Designing a minibinder against Marinomonas ACP phosphodiesterase

The binder covers a surface of ACP phosphodiesterase, from an unclassified Marinomonas, that is made of loops and parts of helices. It includes three consecutive arginines, a loop carrying tryptophan, arginine and tyrosine, and a stretch with exposed backbone. The binder is a helical protein of 77 residues that meets this surface mainly with its second and third helices. All structures and changes in binding described here are predicted by computation, and none is measured.

Target sequence: MNYLAHLHLAKLSNTSYSGSLMADFCHANQIQLLPEAVQDGIKLHQFVDKTFDSHPLSIEFRAEQKIGRRRFAGIVQDLLMDYWLVNKWAEYNDAPLHQFYDEFIPDLLVHKDQAKPEFQRLVLSLNENRWLQSLGTLKGIERALMSIIRPWRYGEHLLPFYQALPYLLEQSETLFDGIYPKVISDVKKEVARTNGIKKANQ

Starting binder sequence: MDYLEEIKQYFGEDSFYDLESEIDDVFDDYIEEGLDDDELYEDFKFLLEQFSNYLNNDEDKEIVLELLLKLVDEYTQ

Predicted complex (target, then binder):
Amino acid sequence: MNYLAHLHLAKLSNTSYSGSLMADFCHANQIQLLPEAVQDGIKLHQFVDKTFDSHPLSIEFRAEQKIGRRRFAGIVQDLLMDYWLVNKWAEYNDAPLHQFYDEFIPDLLVHKDQAKPEFQRLVLSLNENRWLQSLGTLKGIERALMSIIRPWRYGEHLLPFYQALPYLLEQSETLFDGIYPKVISDVKKEVARTNGIKKANQ
Amino acid sequence: MDYLEEIKQYFGEDSFYDLESEIDDVFDDYIEEGLDDDELYEDFKFLLEQFSNYLNNDEDKEIVLELLLKLVDEYTQ
């Protein structure tokens, strides 16, 4: 899953927005120095990615992409999920996406300096440009994927998927509709499970 | 000689279980896709990038990389 999905799942589960994004920007030693709520959000991020990536529909979607190597398909798959979440936002959230920034940006700003410098740049970019809504367009996904490709050592492996984006978008709607309600349910169960453990230990 | 067991020391139990599964998948891709040895080495470098956030520091990352590449050397001989 990518940025918007992680933020939305954090909202639905009352977990840290900063933790939901910081997982990819922290070494293991850094995590234990963070507030407990942020650490819990990082664990939820990891759970979200594991439950999404291990889902049979996700595995099948990656395996079906013969235009490139399935090992690299997951990066594109994650962007495609944010595309559909933007386009279906009203089905999953009562308030419009532009109002959702007011909920998560203040939290991200508090923690922007507590991870790798790339996290600070992400937070400032989201605060200044509010670009998540652009991911709901073909041109927005093209720009997002190319921004991953150009600076990255392995970016050439994504070029076949970049060229096929209109086709992949069309294929991925059923993947999103088949998985995202399940991911929401699994996240709520996992948070309830961990909260029950904490209450028993108090 | 047991490079996988040495790698295990750098990870938590859950993250190592996931890494071991991904190592198996990289070798499966090598066979199923008919990759050459250079492509196999590059896939392991990418795999380590994906798991680098589970490591304590960049020095441990370099040690784990060396062990993964020795595992590839052992497999391809």

Each mutant is made from the template, the best design so far, and compared with it. Its mutations carry forward only if it becomes the new template. Target residues are labelled as such, and all others belong to the binder.

1. What does L35->Y + N53->A do to the starting design? Result: The mutant scores far below it and has no reliable pose. In the template, loop residue L35 rests against target R69, while N53 in helix 3 hydrogen-bonds to target K116 and the backbone of target D24. Alanine cannot make side-chain hydrogen bonds, a plausible cost, though the bulkier tyrosine may also contribute.

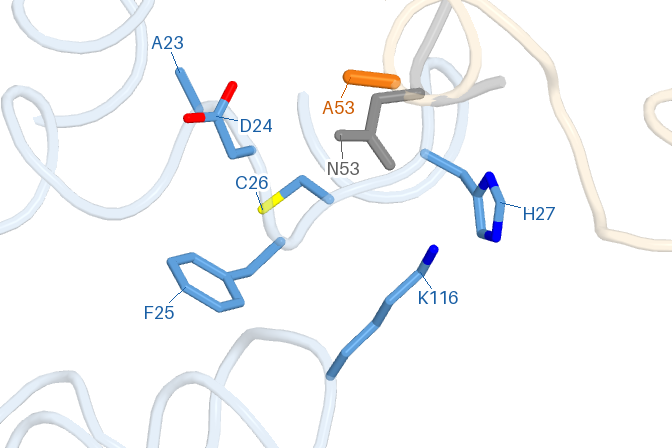
N53->A near target D24, C26 and K116, with the old side chain gray, the new one orange and target residues blue. In every panel, a dashed line is a polar contact in that particular model; the text follows the consensus of the predictions, so the two can differ.

2. How does D29->E + E32->L + Y54->M fare? Result: It is predicted to destabilize the complex greatly, leaving the binder's placement uncertain. In helix 2 of the template, D29 forms salt bridges with target R70 and R71, and E32 with target R70. Leucine removes one charge and glutamate moves the other outward, which may upset these pairs. Y54 only grazes the target.

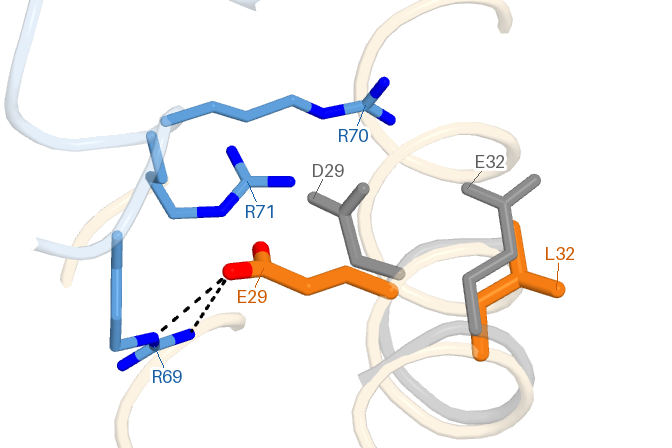
D29->E + E32->L beside target R69, R70 and R71.

3. What follows from E22->L + V26->I + S52->N + N56->L? Result: This mutant scores far below the template. E22 and V26 originally meet target R71, while S52 and N56 lie by target H27 and N29, respectively. Losing the E22 salt bridge is one possible cause, but the new contacts cannot be modelled reliably.

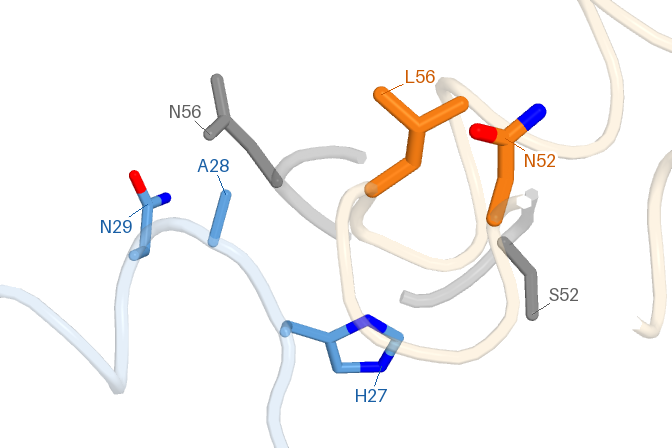
N56->L + S52->N, overlaid on the template's pose, near target H27, A28 and N29.

4. What is the effect of E33->D + F46->S + S52->R? Result: Strong destabilization is predicted, with no clear binding arrangement. In the template, F46 of helix 3 nestles among target R71, F72, W152 and Y154, a space that small, polar serine probably cannot fill. Shortening E33 may also strain its salt bridge with target R69.

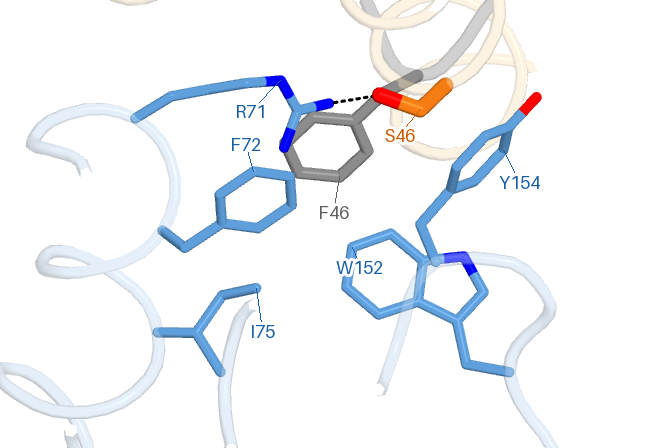
F46->S among target R71, F72, W152 and Y154.

5. Where does D29->H + E42->D + F46->Y + L55->M stand? Result: It scores far below the template, and its pose is unresolved. Histidine gives up the charge that pairs D29 with target R70 and R71, and aspartate has less reach than E42 toward target R153. Tyrosine keeps an aromatic ring at 46, but its own effect cannot be separated from the rest.

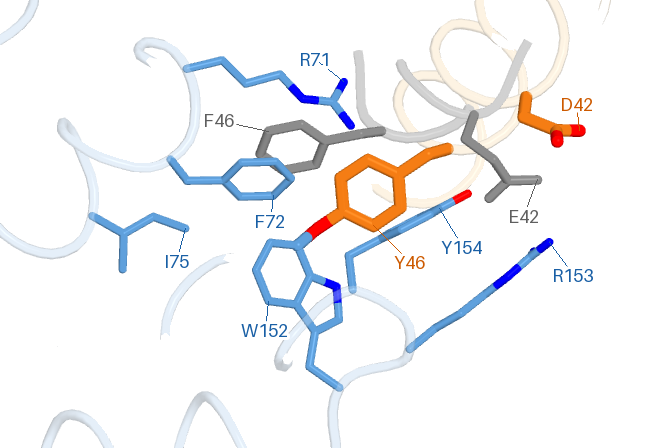
F46->Y + E42->D with target F72, W152, R153 and Y154.

6. What happens with L35->F + K45->L? Result: The pair scores below the template. Leucine removes a positive charge in helix 3 that sits close to target R153, while phenylalanine enlarges the side chain next to target R69. Relieving repulsion would be expected to help, and without a dependable pose the contacts do not explain the decline.

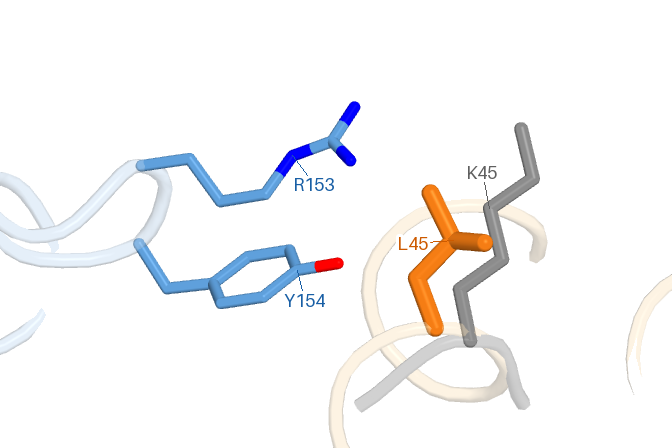
K45->L beside target R153 and Y154.

7. How does E49->D + N53->H + L55->Q compare? Result: It is predicted to destabilize the complex severely, and no trustworthy pose emerges. The template's E49 hydrogen-bonds to target W152, and N53 and L55 bond to the stretch from target D24 to A28. Hydrogen bonds depend on distance and direction, so a shorter acid or a bulkier ring may miss its partner despite remaining polar.

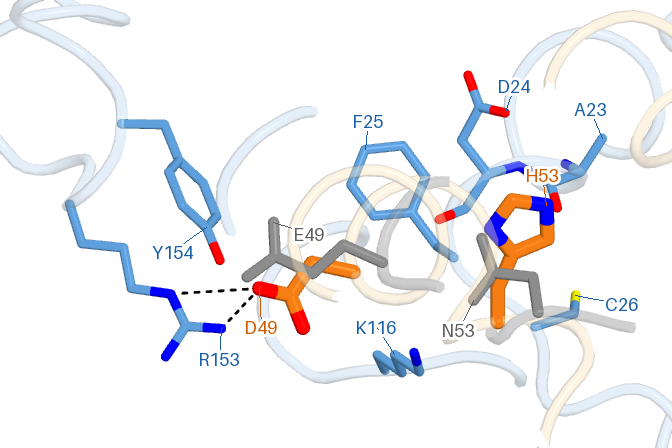
N53->H + E49->D near target D24, C26, K116 and Y154.

8. What comes of D18->P + F46->Y + S52->L + N53->E? Result: The combination scores far below the template and cannot be placed with confidence. Proline removes the acid that pairs with target K50 and may distort helix 2. Glutamate at 53 lacks the amide that can donate a hydrogen bond to the backbone of target D24. Either could contribute.

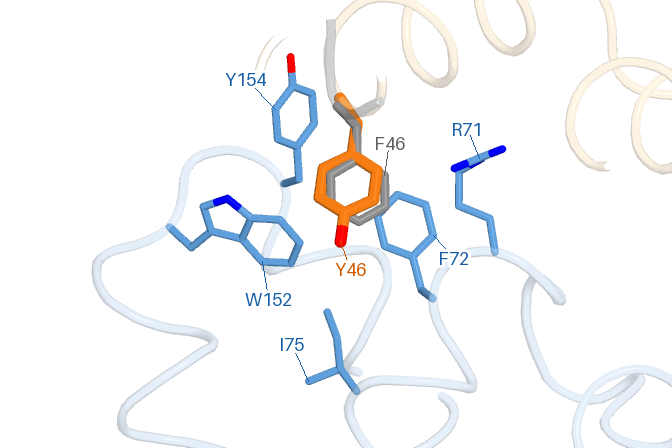
F46->Y among target R71, F72, I75, W152 and Y154.

9. How does the complex respond to E22->Y + V26->E + N56->H? Result: A large destabilization is predicted. Tyrosine cannot keep the E22 salt bridge to target R71, glutamate puts a charge where V26 gives that arginine nonpolar contact, and histidine changes the loop beside target N29. The new acid apparently does not compensate, though the pose is too uncertain to show why.

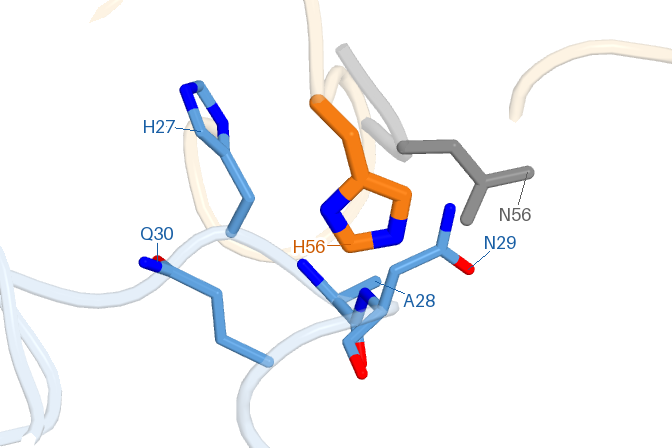
N56->H, overlaid on the template's pose, beside target H27, A28, N29 and Q30.

10. What does D18->Q + E42->A + D58->E bring? Result: It scores below the template, without a well-defined pose. The first two mutations remove acids paired with target K50 and R153, a likely cost. D58 in helix 4 only brushes target H27, and glutamate preserves its charge.

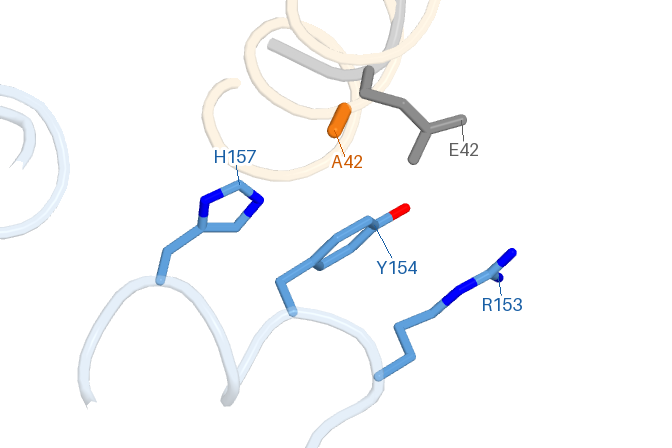
E42->A near target R153, Y154 and H157.

11. How does K45->E + Y54->K fare? Result: The mutant scores above the template and replaces it. Where K45 faces target R153 with a like charge, E45 makes a salt bridge and also hydrogen-bonds to target Y154. E42 trades target R153 for a hydrogen bond to target H157, and F46 gains contact with target I75, although F46 and N53 each lose a hydrogen bond. Position 54 remains marginal to the interface, so the charge reversal is the likelier cause, but it is not tested alone.

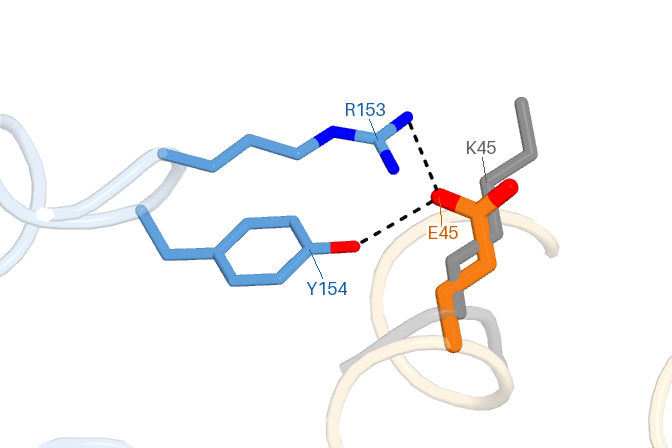
K45->E beside target R153 and Y154.

12. What is the effect of D25->T + D43->N + N56->Y + N57->D? Result: The set is predicted to stabilize the complex and is carried forward. In helix 3, N43 exchanges salt bridges with target R69 and R71 for a hydrogen bond to the former, still lying against the latter. E33 shifts from target R69 to target R70, and D29 loses its bridge to target R71. Y56 keeps a backbone hydrogen bond to target N29, while T25 and D57 make little or no contact. These mixed changes single out no one cause.

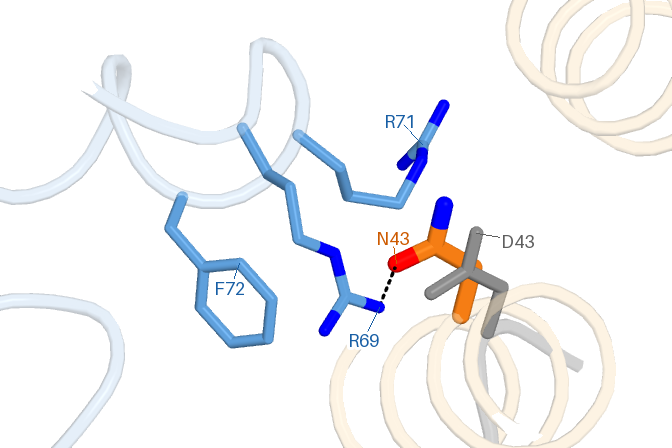
D43->N with target R69, R71 and F72.

13. What happens with D29->L + E49->L? Result: It scores far below the template, and its position on the target is unclear. Leucine can supply neither the D29 salt bridge to target R70 nor the E49 hydrogen bond to target W152, which suggests that at least one of these polar contacts matters.

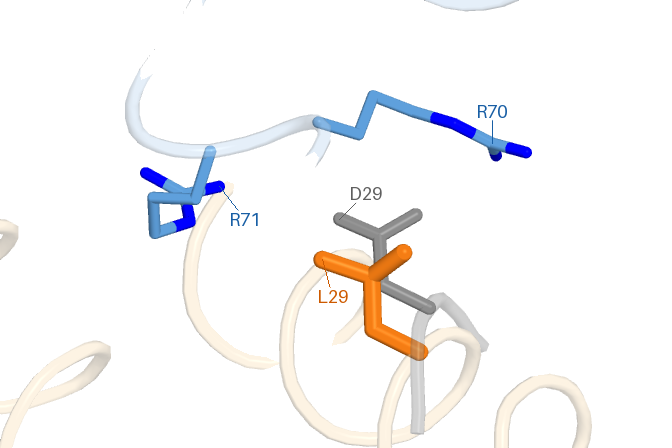
D29->L, overlaid on the template's pose, beside target R70 and R71.

14. Where does E45->K + Y56->N stand? Result: Restoring these starting residues is predicted to destabilize the complex greatly, with no credible pose. Lysine puts a positive charge back where E45 pairs with target R153. Both asparagine and tyrosine at 56 can make the backbone bond to target N29, so charge repulsion is the more plausible explanation.

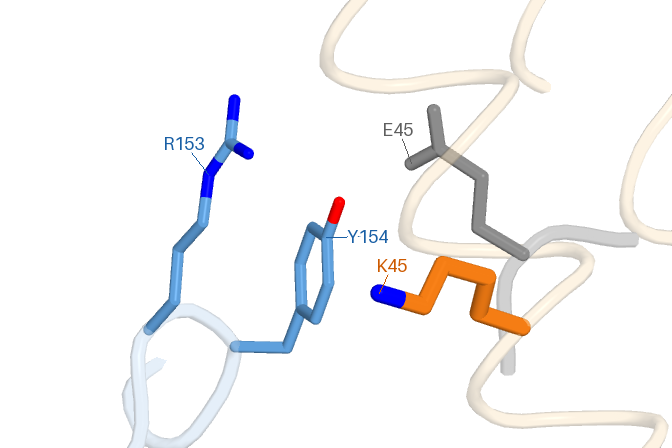
E45->K beside target R153 and Y154.

15. What follows from L35->E + N43->A + F46->Y? Result: This mutant scores above the template and takes its place. E35 keeps leucine's contact with target R69 and adds salt bridges to target R69 and R71. A43 gives up a hydrogen bond but still touches target R71. Y46 leaves that arginine, stays against target F72 and W152, and regains packing and a backbone hydrogen bond with target Y154. E33 gains contact with target R69, while E22 and V26 lose target R71. Tyrosine's presence here suggests that it alone does not account for mutants 5 and 8.

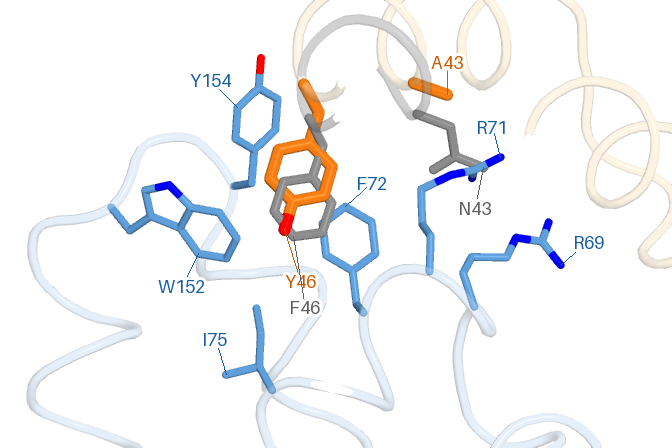
F46->Y + N43->A among target R69, R71, F72, W152 and Y154.

16. How does A43->N + T76->V compare? Result: It scores below the template. N43 recovers its hydrogen bond to target R69, and T25 and V26 engage target R71, but E33 loses its hold on target R69 and E32 its packing against target R70. Position 76 in helix 4 has no lasting contact either way, which points to position 43.

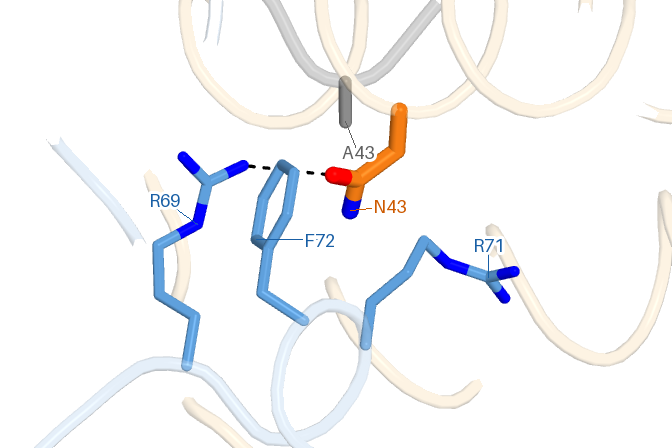
A43->N beside target R69, R71 and F72.

17. What does Q9->K + A43->N do? Result: It is predicted to destabilize the complex. Position 9 in helix 1 stays out of contact, and the same gains and losses appear as in mutant 16, again implicating A43->N. Asparagine is part of an improvement in mutant 12, but with E35 and Y46 present, alanine may leave target R69 freer to settle against E33.

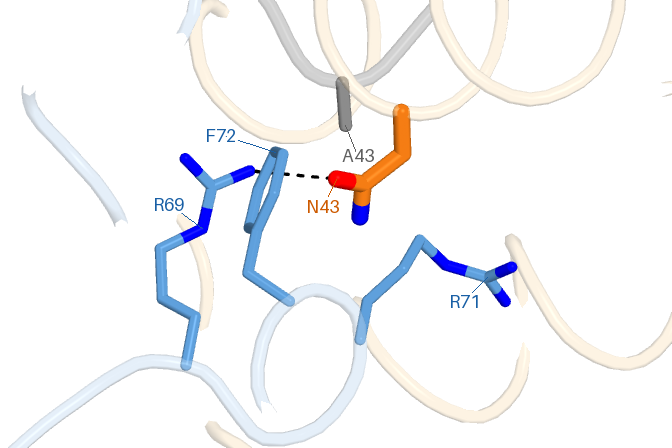
A43->N with target R69, R71 and F72.

The best design is mutant 15, which scores far above the start. It accumulates D25->T + L35->E + D43->A + K45->E + F46->Y + Y54->K + N56->Y + N57->D.

Final binder sequence: MDYLEEIKQYFGEDSFYDLESEIDTVFDDYIEEGEDDDELYEAFEYLLEQFSNKLYDDEDKEIVLELLLKLVDEYTQ

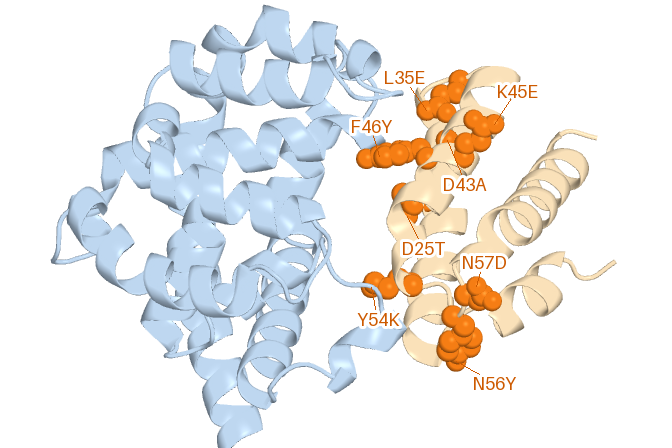
The final complex, with the target pale blue, the binder pale orange and side chains that differ from the start as orange spheres.

The predictions favor a binder that meets this target's positive charges with acids: D18 for target K50; D29, E32 and E33 for target R70; E35 and E39 for target R69, with E35 also reaching target R71; and E45 for target R153. Among these they favor a small alanine at 43 and an aromatic ring at 46, against target F72, W152 and Y154. Hydrogen bonds complete the interface, from E42 to target H157, E49 to target W152, N53 to target D24 and K116, and the backbone at 55 and 56 to target H27 and N29.

Because the mutations come in groups, these preferences are inferences. The predictions argue against a positive charge at 45, a small polar residue at 46, asparagine at 43 in the final setting, replacing N53, and removing or resizing the acids at 29 and 49.